Q: The target is a CUB domain of rat cubilin: CGGIIQLSRGEIHSPNYPNNYRANTECSWIIQVERHHRVLLNITDFDLEAPDSCLRLMDGSSSTNARVASVCGRQQPPNSIIASGNSLFVRFRSGSSSQNRGFRAEFREE

The starting design is a 69-residue minibinder: MFTKEEAKELLEIFMDLDKQGITPKDLVDFGFDRSELKDMLEEMLEEPEEYELSEEEIEFAREFIKVLQ

Predicted starting complex, target first:
């Protein structure tokens, strides 16, 4: 699961989505769009087990604009995240239980 | 300057990608700001206890810096 995605639009989701993710799993993605555009990511479903399953989003392209969203469990994530540049790093980490369906997000270039 | 929290989360993401076969050598090909990444990793290595770095994280950061030079 995870990897590098170089597309102008698409989706990512936790392993097995919409079925439950496995415990103690890590997946990381790089979403990269065209250099003169930004990544817009919309979280369309979010069902992570509290408190130790998390979705982390990192802009990373510049220390001035590095933005991190860290959403664990039943917290409500932002509906949309706009990166400061053309790359967005995403990490999903599941905890010790596997009773939740995970997440789904859509992305596109802006 | 990345904050301590931002730097730690980035390092963990890079290590997760490395476990998936996406190495620092691959990562530099995606147009990251190499000087900012190098500065971040060097600062972490100057204060490893402040960033709570494990031995594995220290070694990974050192290898990543070599690729960024």
């Amino acid at each position: 699961c995870g990897g590098i995605i170089q597309l102008s639009r698409g989706e990512i989701h936790s392993p097995n989505y919409p079925n439950n993710y496995r415990a103690n799993t890590e997946c990381s993605w790089i979403i990269q769009v065209e250099r003169h555009h930004r990544v817009l990511l919309n979280i369309t479903d979010f069902d992570l087990e509290a408190p130790d399953s998390c979705l982390r989003l990192m802009d990373g392209s510049s220390s001035t604009n590095a933005r991190v969203a860290s959403v664990c469990g039943r917290q409500q994530p932002p509906n949309s995240i706009i990166a400061s540049g053309n790359s967005l790093f995403v990490r999903f980490r599941s905890g010790s239980s596997s009773q939740n369906r995970g997440f789904r997000a859509e992305f596109r270039e802006e | 300057m990345f904050t301590k929290e931002e730097a730690k989360e980035l390092l963990e993401i890079f290590m997760d990608l490395d476990k998936q076969g996406i190495t620092p050598k691959d990562l530099v090909d995606f147009g990251f700001d190499r000087s900012e990444l190098k500065d971040m990793l060097e600062e972490m290595l100057e204060e490893p206890e402040e960033y709570e770095l494990s031995e594995e994280e220290i070694e990974f950061a050192r290898e990543f810096i070599k690729v960024l030079q």

Where do they meet?

A: The binder's first helix lies across target strands carrying Ser28, Ile30, Met58, Phe89 and Arg91, beside the target's Gly60–Arg67 loop. All structures and outcomes here are computed, not measured. Each mutant is compared with the reference, the best design so far.

Q: Binder Glu36, in the third helix, hydrogen-bonds to target Ser63. What does Glu36→Val do?

A: Predicted affinity decreases. No reliable pose emerges, but valine's side chain cannot form those bonds, which may explain the loss.

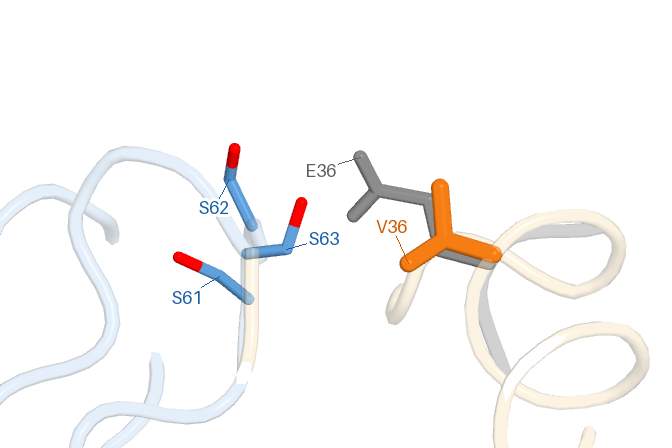
Glu36→Val overlaid on the reference pose near target Ser63, with the old side chain gray, the new one orange and target residues blue. Here and below, any dashes link polar atoms that lie close in one sampled model; only those that persist from model to model count as bonds in the text.

Q: And Met1→His + Phe14→Tyr? The binder's Met1 backbone bonds to target Ser63, and its helical Phe14 rests against target Phe89.

A: This mutant is predicted to bind more weakly. Its placement is uncertain, and neither substitution can be singled out.

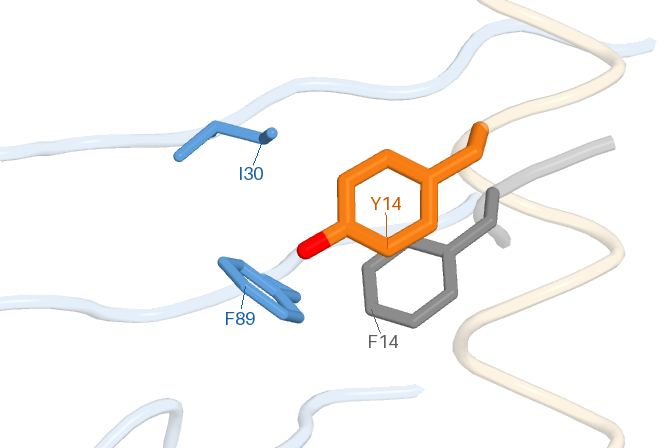
Phe14→Tyr beside target Ile30 and Phe89.

Q: Binder Phe2 touches target Met58, Ser63 and Ala66, while binder Ile13 meets target Met58, Phe89 and Arg91. What about Phe2→Met + Ile13→Arg?

A: Predicted affinity decreases sharply, leaving no dependable pose. A positive charge may be unwelcome near target Arg91, though losing the binder's ring could also matter.

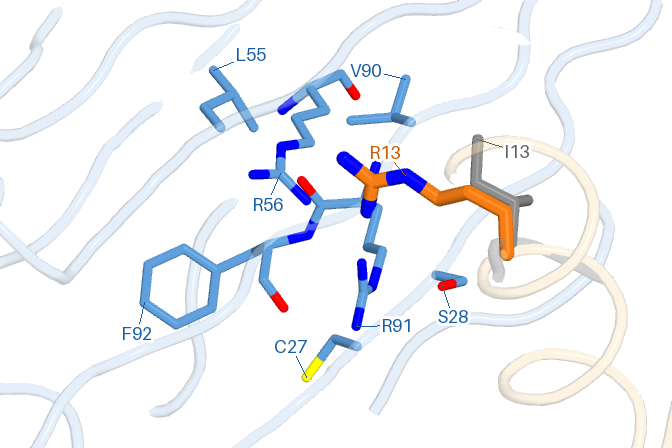
Ile13→Arg overlaid on the reference pose near target Arg56 and Arg91.

Q: Binder Asp16, in the first helix, hydrogen-bonds to target Ser28 and forms a salt bridge with target Arg91, close to the target's acidic Glu26. How does Asp16→His fare?

A: It is computed to be unfavorable. The pose is unresolved, but histidine lacks the negative charge that bridge requires.

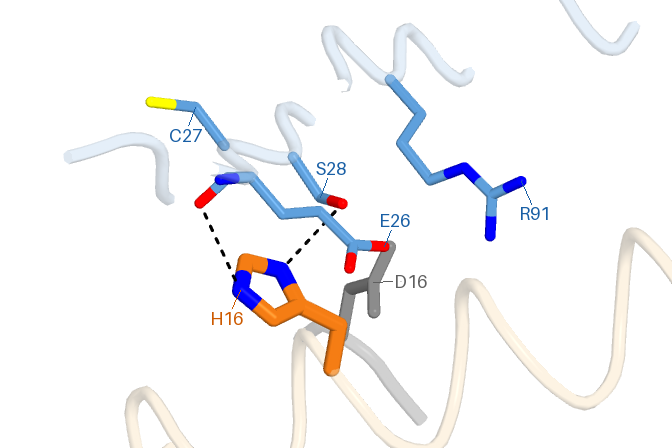
Asp16→His among target Glu26, Ser28 and Arg91.

Q: What of Met1→Gly + Glu6→Asp? Binder Met1 bonds to target Ser63, and helical Glu6 lies against target Met58 and Val68.

A: Predicted affinity is essentially unchanged, so the reference stays. The glycine makes no lasting contact, and the aspartate only grazes target Arg56 and Met58. The original contacts may be dispensable, or offset by new ones with target Thr64 and Arg91.

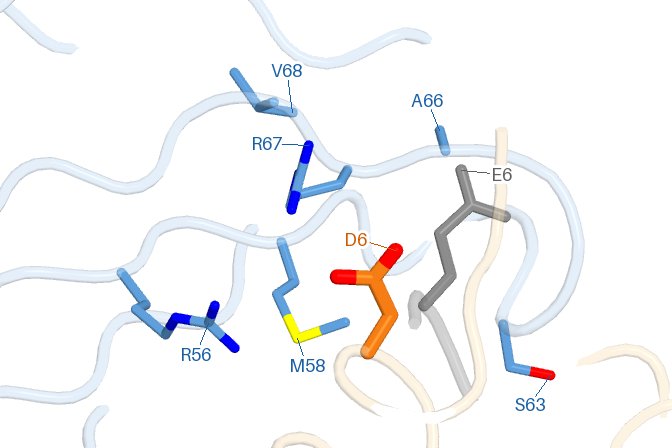
Glu6→Asp near target Arg56, Met58 and Val68.

Q: Ile13→Gln + Asp16→Tyr alters two binder residues touching target Arg91. What happens?

A: The mutant is predicted to bind far more weakly and cannot be placed reliably. Removing the hydrophobic side chain, the salt bridge or both could be responsible.

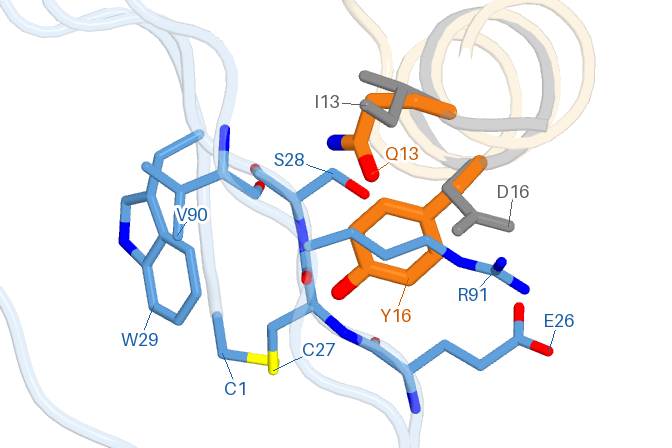
Ile13→Gln + Asp16→Tyr overlaid on the reference pose near target Ser28 and Arg91.

Q: Binder Asp26, in the second helix, has no stable contact, and binder loop residue Phe32 touches target Phe89. What about Asp26→Glu + Phe32→Tyr?

A: Predicted affinity increases greatly, and this becomes the reference. Binder Glu26 remains unengaged. The tyrosine keeps the Phe89 contact and settles against target Asp59, Gly60, Ser62 and Ser63. It hydrogen-bonds to the Asp59 backbone, while its own backbone bonds to that of Gly60. This suggests an anchor, although the pair alone cannot assign credit.

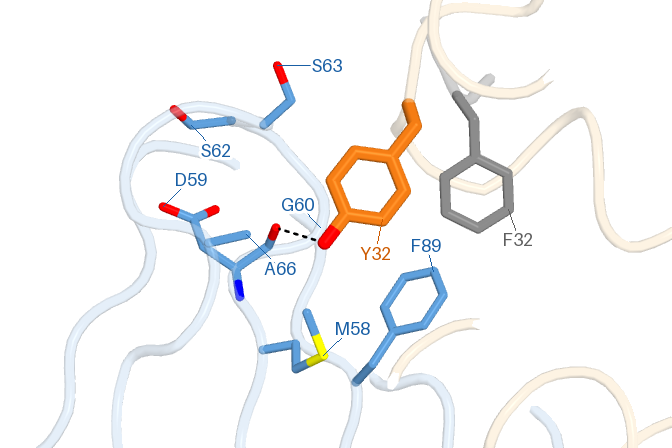
Phe32→Tyr beside target Asp59, Gly60 and Phe89.

Q: What if Tyr32→Phe removes just the hydroxyl beside target Asp59, keeping binder Glu26?

A: That is computed to be strongly unfavorable. The ring again touches only target Phe89. This isolates the tyrosine's contribution: its hydroxyl probably fastens the binder's loop to the target backbone.

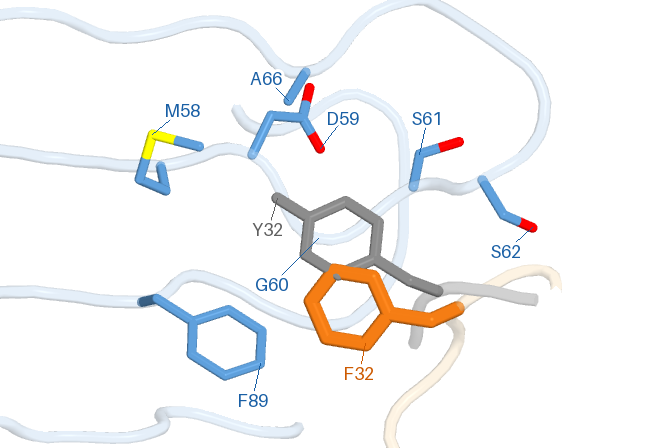
Tyr32→Phe beside target Asp59, Gly60 and Phe89.

Q: Binder Glu6 now bonds to the backbone of target Ala66 and Arg67, and Asp16 still holds target Ser28 and Arg91. How does Glu6→Tyr + Asp16→Asn compare?

A: Predicted affinity decreases steeply. The tyrosine bonds to the target's Asp59 backbone instead, and the asparagine bonds to target Glu26 and Ser28 without a salt bridge. These contacts apparently cannot replace the old ones, even with binder Glu9 pairing with Arg91. Either substitution could be responsible.

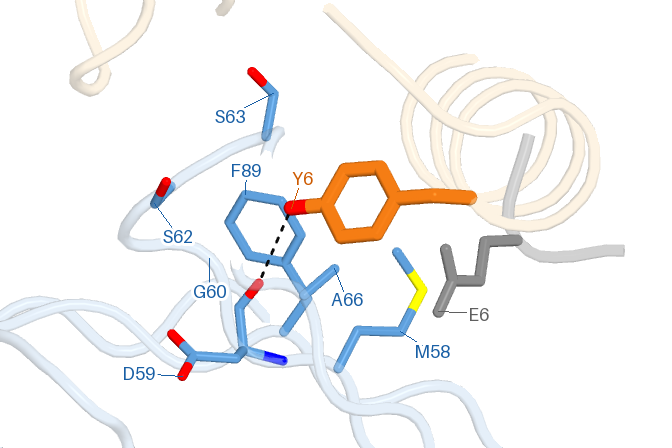
Glu6→Tyr near target Met58, Asp59 and Ala66.

Q: And Met1→Ser + Asp16→Arg, changing the binder's partners for target Ser63, Ser28 and Arg91?

A: Much weaker binding is predicted, with no trustworthy pose. Repulsion between the new arginine and target Arg91 is plausible, but not isolated here.

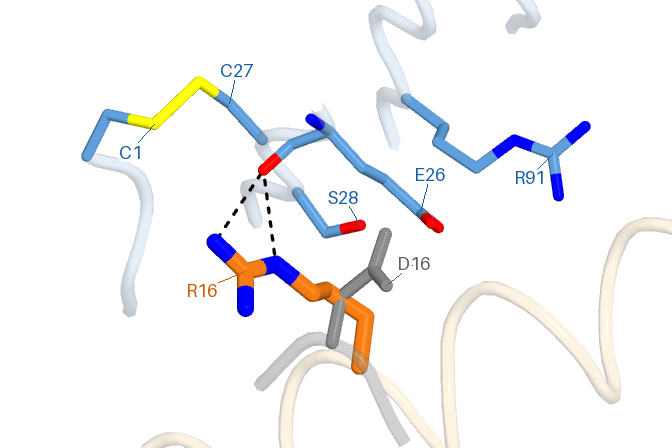
Asp16→Arg among target Glu26, Ser28 and Arg91.

Q: Binder loop residue Ile22 touches target Gly3 and Ile4. What does Ile22→Val do?

A: It is predicted to bind more tightly and is carried forward. Valine touches only target Ile4, while binder Asp16 gains packing against target Arg91 and binder Gln20 bonds to the target's Ser28 backbone. A smaller side chain may let the neighboring helix seat better.

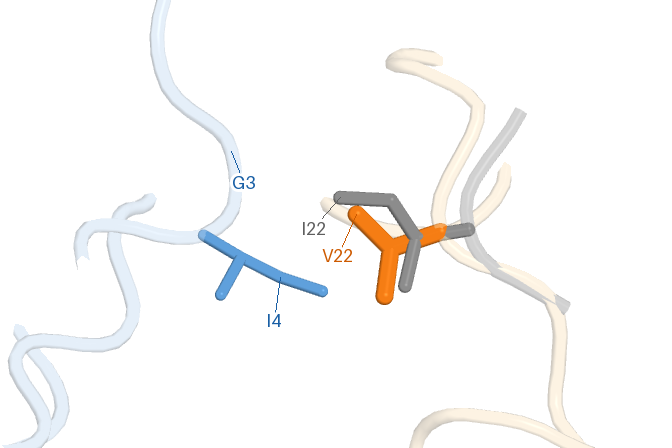
Ile22→Val beside target Gly3 and Ile4.

Q: What about Met1→Thr + Phe14→Ile, where the binder meets target Ser63 and Phe89?

A: The pair is computed to be highly unfavorable. Neither new residue maintains contact, and binder Asp16 loses its salt bridge. The aromatic ring may help position the helix, though its effect is not separated from the terminal change.

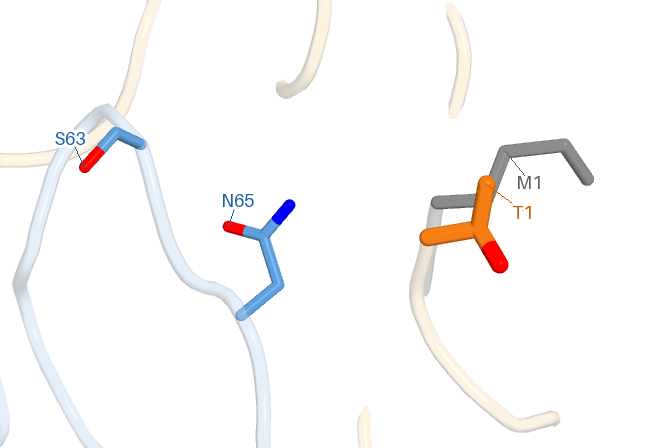
Met1→Thr near target Ser63 and Asn65.

Q: Binder Pro24, in the second helix, makes no steady contact, while loop residue Phe30 lies against target Ile4, Ile30 and Gln32. What follows from Pro24→Leu + Phe30→Val?

A: Predicted affinity increases, and both join the reference. The leucine stays unengaged. The valine nestles against target Ile30 and Phe89, and its backbone bonds to target Gln32 and Ser87. The backbone of binder Asp29 also reaches Gln32. Less bulk may let this loop approach the strands, but the leucine could contribute indirectly.

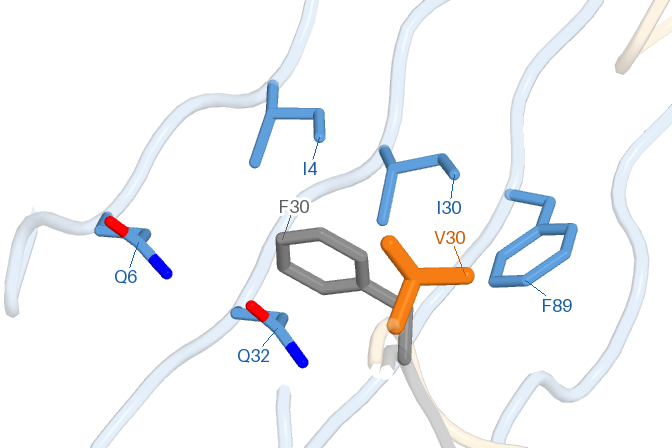
Phe30→Val among target Ile4, Ile30, Gln32 and Phe89.

Q: Binder Glu12, in the first helix, also has a salt bridge to target Arg91. And Glu12→Gln?

A: Predicted affinity holds about level, and the reference keeps glutamate. Glutamine still rests against Arg91, suggesting that this particular charge pairing adds little.

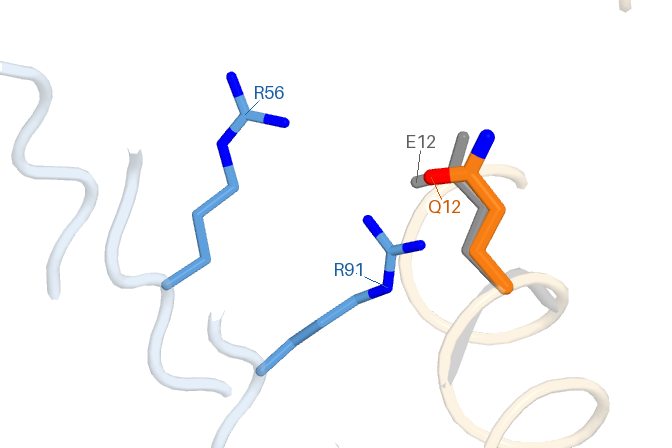
Glu12→Gln near target Arg56 and Arg91.

Q: Asp16→Glu lengthens the binder's acid at target Ser28 and Arg91. What is the result?

A: The mutant is predicted to bind much more weakly. Glutamate loses both the hydrogen bond and the salt bridge, and sits near the like charge of target Glu26. Reach seems to matter here as well as charge.

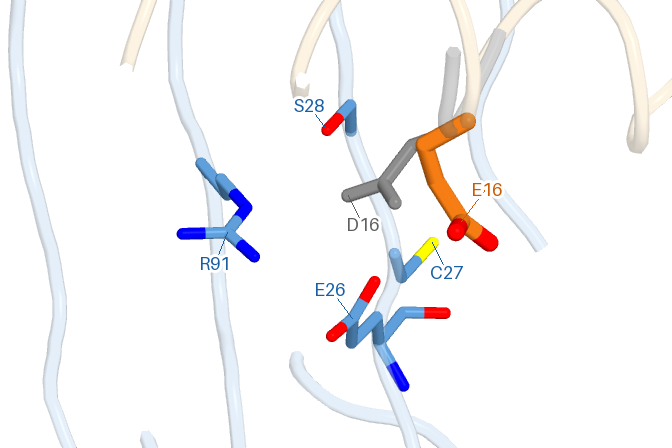
Asp16→Glu among target Glu26, Ser28 and Arg91.

Q: Binder Ile13 now lies against target Phe89 and Arg91. How about Ile13→Lys alone?

A: Predicted affinity decreases greatly. No pose is dependable, but together with the arginine and glutamine mutants, this suggests the helix needs a nonpolar side chain here.

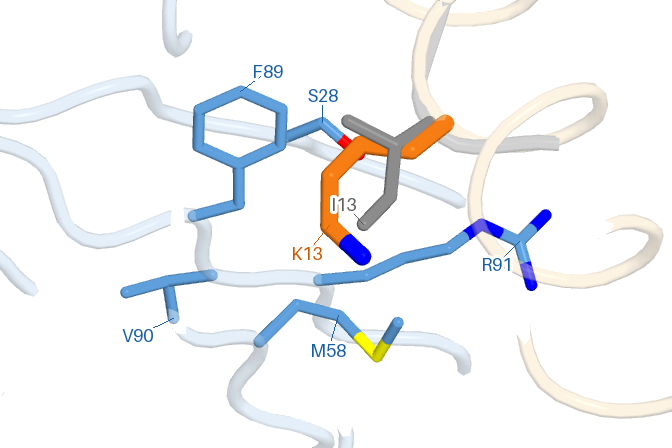
Ile13→Lys overlaid on the reference pose near target Met58, Phe89 and Arg91.

Q: The binder's helical Glu5 forms a salt bridge with target Arg67, and its Val30 touches target Ile30 and Phe89. What does Glu5→Asp + Val30→Leu do?

A: It is computed to be very unfavorable. Aspartate loses the bridge. Leucine touches target Ile4, Ile30 and Gln32 but gives up Phe89 and the backbone bond to Ser87. One side chain may be too short, the other too long, or both.

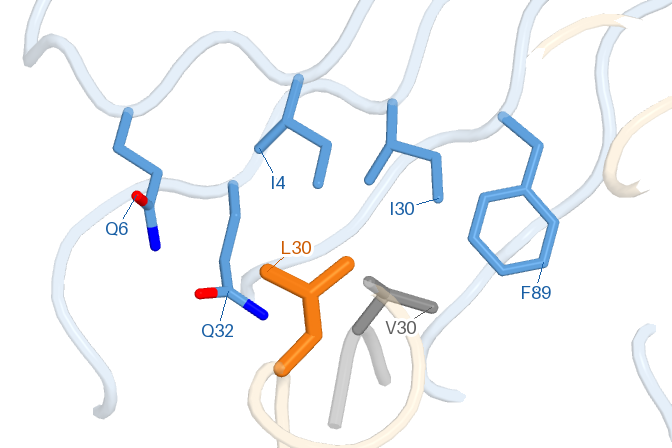
Val30→Leu among target Ile4, Ile30, Gln32 and Phe89.

Q: And Asp29→Ser + Tyr32→Ile? These binder loop residues bond to target Gln32 and to target Asp59 and Gly60, respectively.

A: Weaker binding is predicted. Serine preserves the backbone bond, whereas isoleucine touches target Gly60 and Phe89 without hydrogen bonding, and binder Val30 loses its bond to Gln32. Losing the tyrosine is the likelier cause, given Tyr32→Phe.

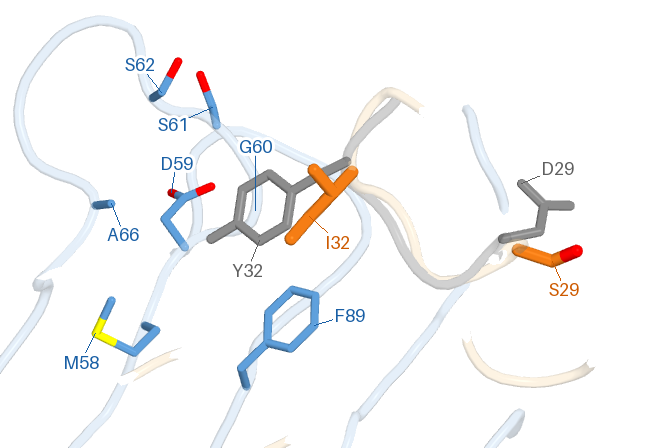
Asp29→Ser + Tyr32→Ile, with target Asp59, Gly60 and Phe89.

Q: Which design is best overall?

A: The one carrying Ile22→Val + Pro24→Leu + Asp26→Glu + Phe30→Val + Phe32→Tyr. Its interface is confidently modelled, and it is predicted to bind far more tightly than the start: MFTKEEAKELLEIFMDLDKQGVTLKELVDVGYDRSELKDMLEEMLEEPEEYELSEEEIEFAREFIKVLQ

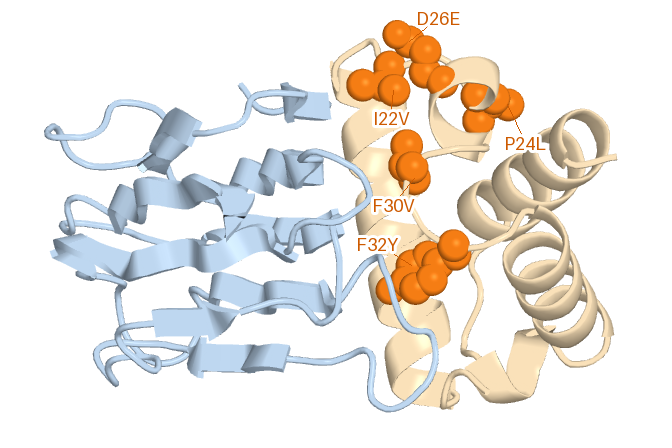
The final complex, with the target pale blue, the binder pale orange and side chains that differ from the start as orange spheres.

Q: What does this target want from a binder?

A: The predictions favor a helix laying nonpolar Leu10, Ile13, Phe14 and Leu17 over target Met58, Phe89 and Ile30, with a short acid, Asp16, joining target Ser28 and Arg91. In the binder's loops they favor Tyr32, whose hydroxyl can reach the target backbone, and compact valines at 22 and probably 30. Binder Glu5 and Glu6 engage the target's loop around Arg67, though their individual value is unresolved, and the charge at binder position 12 appears optional. The predictions disfavor polar or positive residues at 13, lengthening or neutralizing the acid at 16, swapping Glu36 for valine, and removing the hydroxyl at 32.